User: The target is tyrosylprotein sulfotransferase-2 from Streptomycetaceae.

Target sequence, possibly a single domain: MNEQEWTDGRARAHVLADGLGPADVALVHREALRVLRPVIDTAFVDAYSDAPWPPEVLPSYATALRLAREEKANGTRPRRADPGMGIGIDVRDDDGFGVLADLSPYTICAEGWSGDRLVFSADDSGASLWLWLTPRQEADLLARLAVRGIPRTALAEAPPVRR

Starting minibinder: MSKKELLIEVIEEYAEEVKKYSPELAKDVKEYLEKVKKGDINGAARDKFMSSTSDKTLKNFKSIGPEQREILRELRMRHKTLHNELQ

Predicted complex (target, then binder):
């Protein structure tokens, strides 16, 4: 472990600011998932037909439905479960990662977890993105977004939870 | 007020809000609440709470309007944050 990793701080909540256009929102979701990919060990995505899927992600939507059918076939999804709810994604698989990244900006819910810690929560078809980032992860994400022309103000640290 | 006490308060408020639409969902939320009061904030009851309070599940209740949906969304996000703080 190098000195920087040793001194990396506790993860803090960050939220995507309002006002970004849809293309920038999608880029933030993808870059955030790239930063968090190494620590996500479980992920889920909802893939309902009534989400506002743009044509370019429809192949990933179809792939998500195939994964749900595989979960039913191998017994990891109940036969009567809603086929679009909580489809498991293996982010270590490049195709799985691509499905999650493609659908995340448009789904009503996508989540990434590291053990019992939620690190990625995309909600409300792109209206809400919450990230729990260490200082190193935050710096990495902001650098990646800067390359894309997305300003630092796109991401704000969330205040402590109060009433 | 401690983070645990705030988490309990959020889950209690969630149970009261969903009781209007689903006694069954409110019961599941209360089962999770009892686990949280004992310090057991992870496990199957947490997983069931998270899946059963999804936006899709709530959208299936016709009587939940936009204002109520926003209240429930805010409570769900408060829960996620407090749950992480307690890890």

Reply: All structures and binding effects discussed here are predicted, not measured.

User: What does R73E do to the starting binder?

Reply: R73, in binder helix 4, forms a salt bridge with target D124. Predicted affinity decreases sharply with glutamate, and no reliable binding pose emerges. The likely cause is repulsion between two acidic side chains. The start remains the baseline.

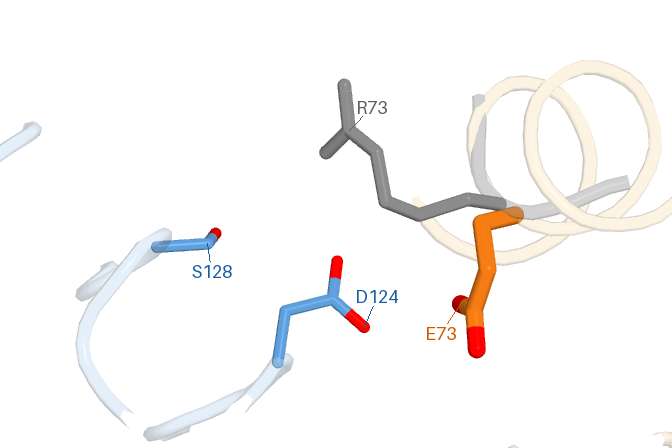
R73E overlaid on the baseline pose, with the old side chain gray, the new one orange, and target D124 and S128 blue. Only one of the repeated predictions is pictured each time, with dashes for its possible hydrogen bonds; the text follows the consensus of the predictions, so the two can differ.

User: What about K80R?

Reply: Binder K80 makes salt bridges with target E111 and D123, hydrogen-bonds to S121 and rests against L118. The variant ranks far worse and cannot be placed with confidence. Arginine keeps the charge, so its larger, flat tip probably fits poorly where lysine's compact amino group sits.

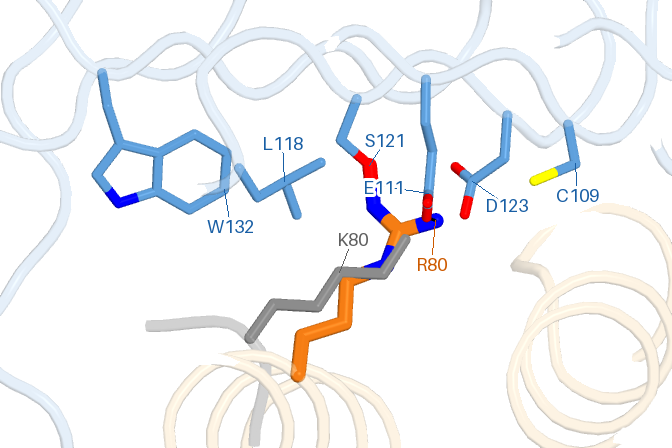
K80R among target E111, L118, S121 and D123.

User: How does R78W fare?

Reply: R78, also in helix 4, only grazes target V161 and R162. Tryptophan is expected to hurt badly, leaving the binding mode uncertain. A rigid, bulky ring may be hard to accommodate beside the target's C-terminal tail.

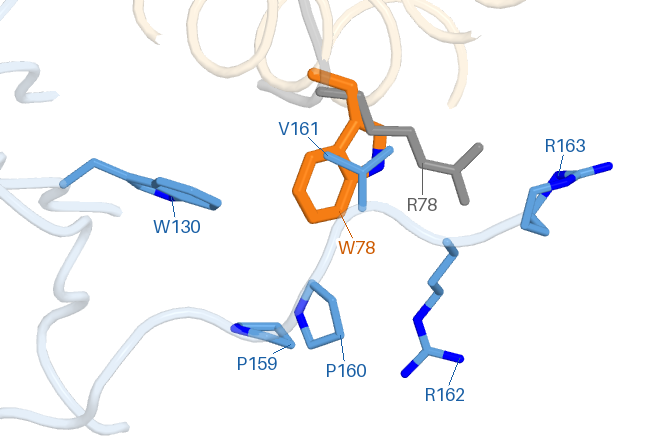
R78W near target W130, V161 and R162.

User: And N84T?

Reply: Binder N84 hydrogen-bonds to the backbone of target L118 and lies against L118 and W132. This variant ranks worse, with no dependable pose. Threonine is shorter and branched, so it may fail to reach that strand's backbone.

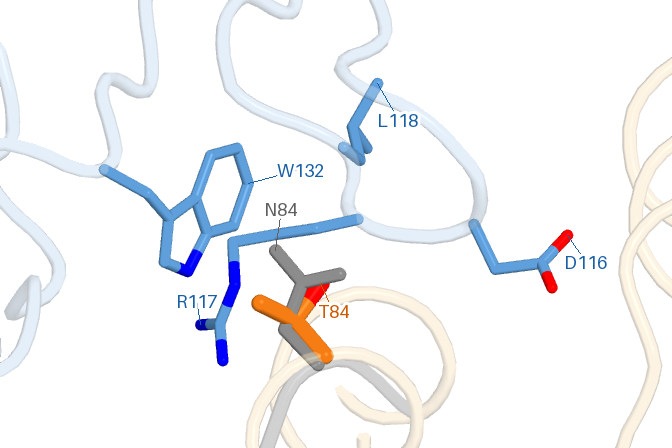
N84T overlaid on the baseline pose, with target R117, L118 and W132.

User: What happens with R78K?

Reply: This replaces the same arginine that skims target V161 and R162. Predicted affinity increases. Lysine settles against V161, perhaps because its slimmer, flexible chain fits beside the valine better than arginine or tryptophan does. R78K joins the baseline.

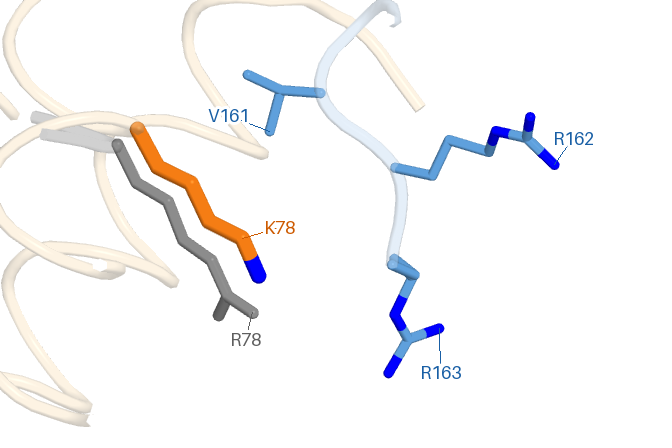
R78K beside target V161, R162 and R163.

User: On that baseline, what does R73N do?

Reply: It removes the arginine paired with target D124. Predicted affinity is essentially unchanged, although asparagine makes no lasting target contact. The salt bridge thus seems dispensable in this design, which suggests that glutamate's problem is its negative charge. The baseline keeps R73.

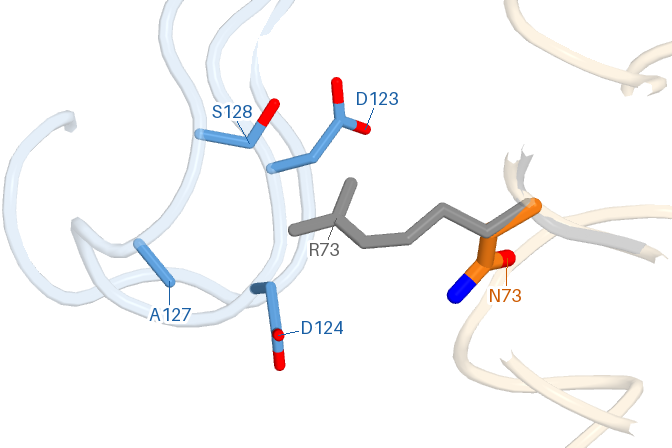
R73N with target D123, D124, A127 and S128.

User: How about N42W?

Reply: N42 sits in a binder loop against target D116. The replacement ranks far worse and yields no trustworthy pose. A large aromatic group plausibly crowds this polar target loop.

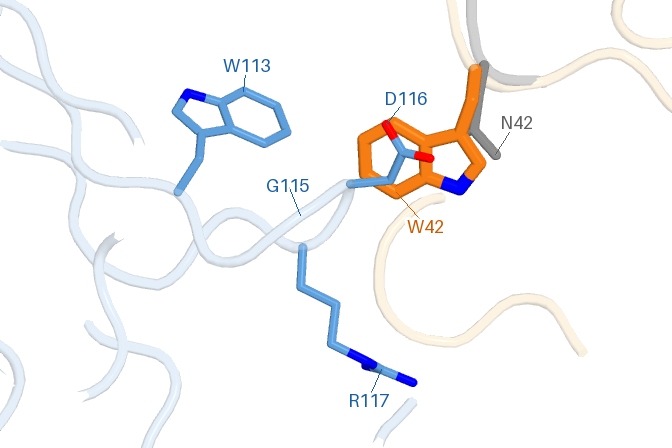
N42W overlaid on the baseline pose, near target G115, D116 and R117.

User: What is the effect of M77D?

Reply: M77, in helix 4, leans on target W130. The variant ranks about the same. Aspartate still touches W130, but the binder shifts: its R46 trades target D116 for E111, its R76 pairs with target D123, and its D55 backbone hydrogen-bonds to target D124. Binder N42 and R73 lose their packing, so gains and losses may cancel. M77 stays.

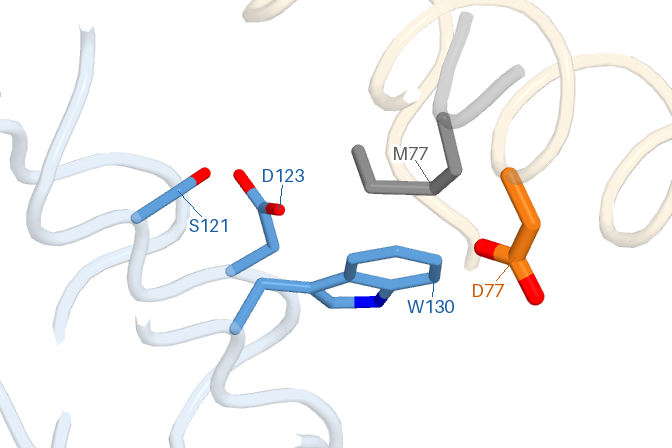
M77D beside target S121, D123 and W130.

User: And F61Y?

Reply: F61, in helix 3, has no consistent contact with the target. Predicted affinity increases greatly. Tyrosine lies against target I108 and D124 and hydrogen-bonds to D124 and S125. The pose adjusts, bringing binder D55 to target A81 and binder K62 into a salt bridge with target D50. The added hydroxyl probably anchors the ring to the polar loop. F61Y is carried forward alongside R78K.

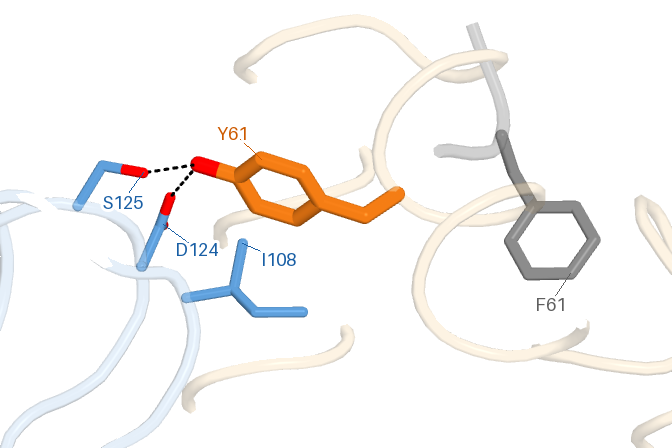
F61Y with target I108, D124 and S125, the earlier binder overlaid on the new pose.

User: What does R69E do?

Reply: Binder R69, in helix 4, just brushes target D124. Glutamate is expected to hurt severely, and the complex has no convincing arrangement. As at position 73, a negative charge near D124 may be repelled.

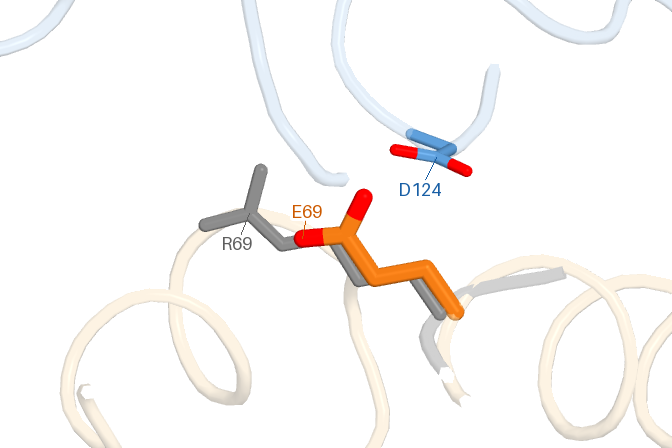
R69E overlaid on the baseline pose, with target D124.

User: How does E13M compare?

Reply: E13 lies in binder helix 1 and makes no persistent target contact. Methionine ranks far worse, without a reliable pose. The interface contacts do not explain this result.

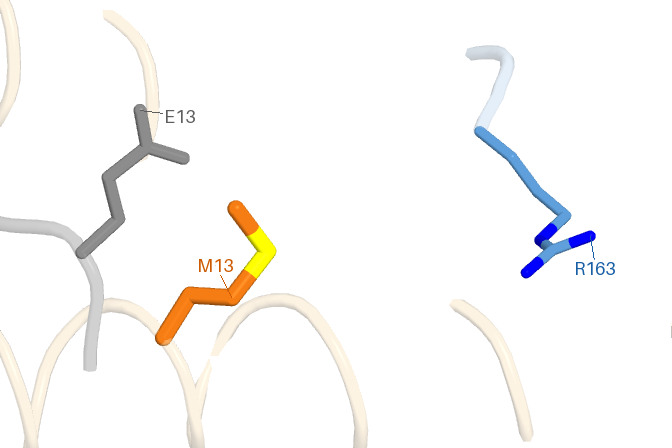
E13M with target R163.

User: What about L6E?

Reply: L6, also in helix 1, rests against target R162 and R163. Predicted affinity decreases steeply. Glutamate touches only R163 and forms no salt bridge, while binder D55 loses target A81 and binder K78 loses target V161. Leucine's nonpolar packing apparently matters more here than an opposite charge.

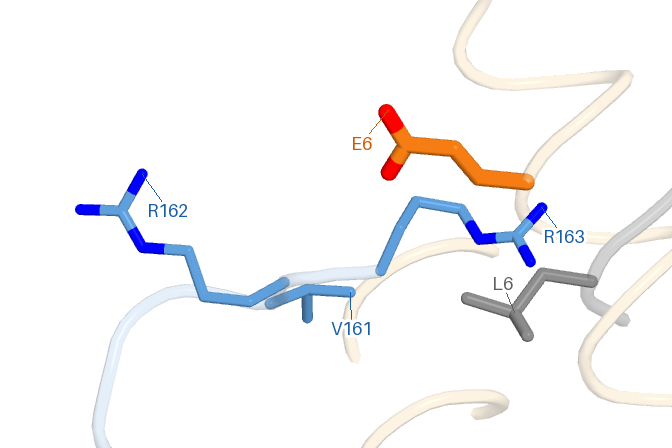
L6E beside target V161, R162 and R163.

User: And E85R?

Reply: E85, near the end of helix 4, has only glancing contact with target P160 and V161. The variant ranks far worse, and its placement is uncertain. Repulsion from the arginines in the target's tail is possible, but such light contacts settle little.

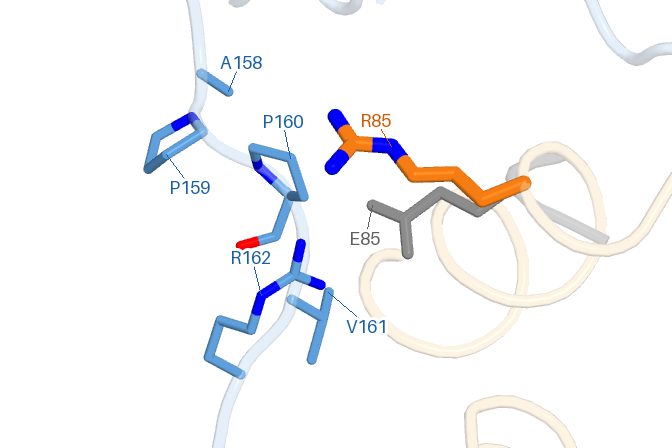
E85R overlaid on the baseline pose, near target P160, V161 and R162.

User: What happens with H83L?

Reply: Binder H83 sits against target W113 and hydrogen-bonds to the backbone of D116. Leucine is expected to hurt greatly. It hardly reaches W113, and binder D55 loses its hold on target A81. Histidine probably suits this spot by combining a flat ring with a hydrogen-bonding nitrogen, and leucine offers neither.

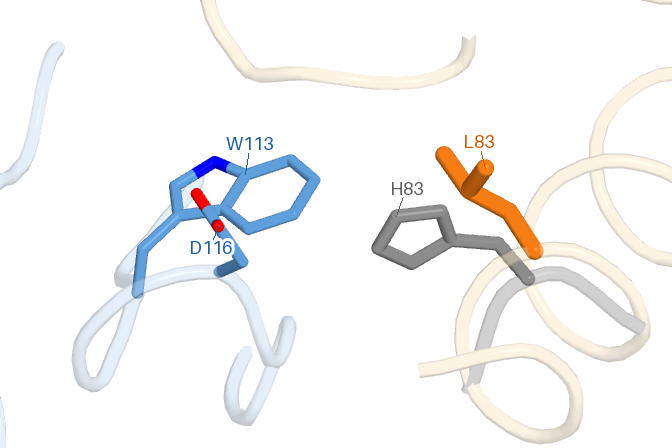
H83L with target W113 and D116.

User: How does R73L fare?

Reply: In the current baseline, R73 lies against target D124 and S128 and keeps its salt bridge to D124. Predicted affinity decreases sharply. Leucine finds no stable partner, and the binder moves, separating its D55 from target A81 and its L58 from target Y48. Since asparagine is tolerated before F61Y, either this polar site disfavors a hydrophobic group or arginine matters more in the newer pose.

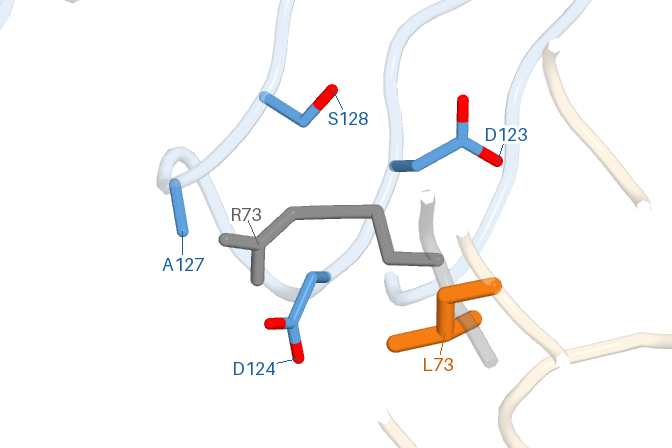
R73L near target D124, A127 and S128.

User: And R73Y?

Reply: The same arginine contacts with target D124 and S128 are at stake. Tyrosine ranks far worse. It hydrogen-bonds to target S128 and W130, but the pose shifts, again giving up those contacts with target A81 and Y48. Binder N42 gains a hydrogen bond to target D116, while binder D55 moves against target I108, close to the like-charged D124. The new bonds seem too little to offset this displacement and the lost salt bridge, so R73 stays.

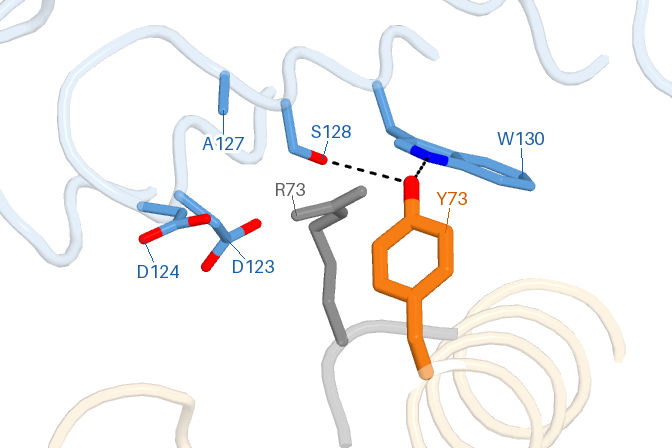
R73Y among target D124, S128 and W130.

User: What does L58F do?

Reply: L58, in helix 3, nestles against target Y48 and M85. Predicted affinity decreases. Phenylalanine keeps Y48 but exchanges M85 for the target's acidic D50 and D82. Although binder S54 and D55 gain contacts, binder K62 loses its salt bridge to target D50, and binder Y61 and R73 lose some packing. The larger ring probably disturbs its neighbors.

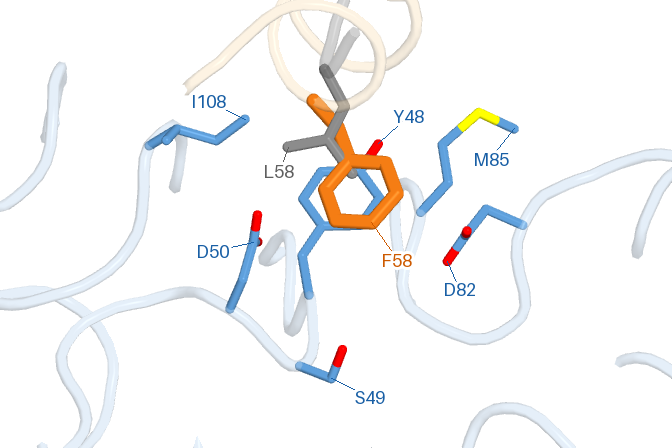
L58F with target Y48, D50, D82 and M85.

User: How about D47R?

Reply: D47, in helix 3, has no regular target partner. The replacement is expected to help. Arginine lies against target T42 and W113 and hydrogen-bonds to the backbone of G115. Nearby, binder R46 switches from target D116 to E111, the binder's G43 backbone bonds to target D116, and binder S54 bonds to target R80. Binder N42 and M50 let go of target D116 and W113, respectively. Arginine's reach probably gives access to surface that aspartate cannot touch, and D47R enters the baseline.

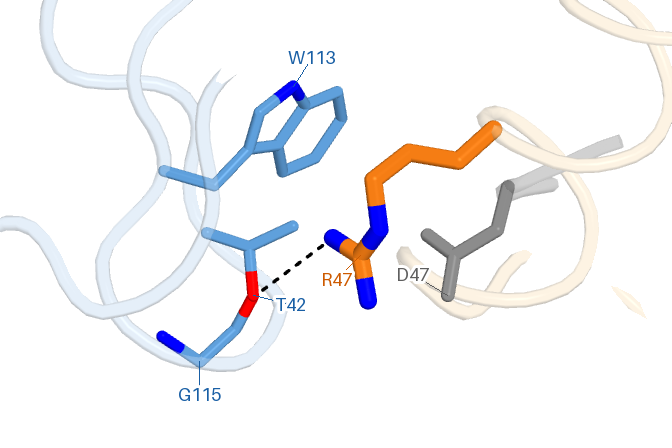
D47R beside target T42, W113 and G115.

User: Which design ranks best overall?

Reply: The one combining D47R, F61Y and R78K. It ranks far better than the start, and its interface is predicted with confidence.

Its sequence is: MSKKELLIEVIEEYAEEVKKYSPELAKDVKEYLEKVKKGDINGAARRKFMSSTSDKTLKNYKSIGPEQREILRELRMKHKTLHNELQ

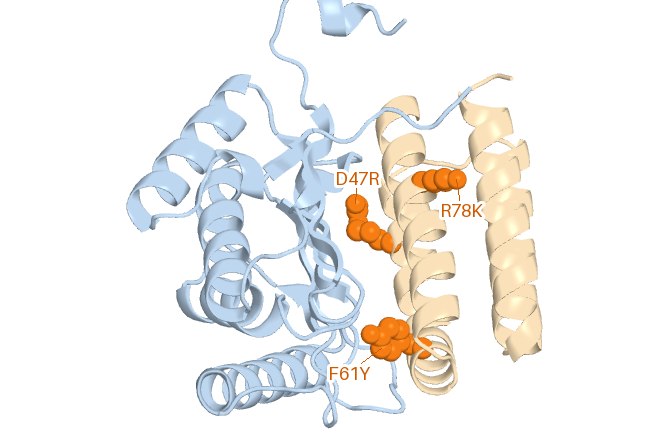
The whole final complex, with the target pale blue, the binder pale orange, and the D47R, F61Y and R78K side chains as orange spheres.

User: What does this target want from a binder?

Reply: The predictions favor a helix 4 that presents positive side chains to the target's acidic E111, D123 and D124. Binder position 80 prefers lysine even over arginine, with R73 and R76 supplying further salt bridges. Toward the helix's end, H83 and N84 combine packing on target tryptophans with hydrogen bonds to the target backbone. Against the target's tail, the favored binder residues are a slender lysine at 78 and a nonpolar leucine at 6.

On helix 3, the largest predicted gain comes from tyrosine at 61, which reaches target D124 and S125. A long arginine is favored at 47, against target T42 and W113, and leucine at 58, against target Y48 and M85.

The predictions argue against acidic residues at binder positions 6, 69 and 73, bulky rings at 42, 58 and 78, and leucine or tyrosine at 73. Charge alone is an incomplete guide, since position 77 tolerates aspartate with a shift in pose. Nor is a residue with little target contact necessarily free to change: both E13M and E85R are expected to hurt badly.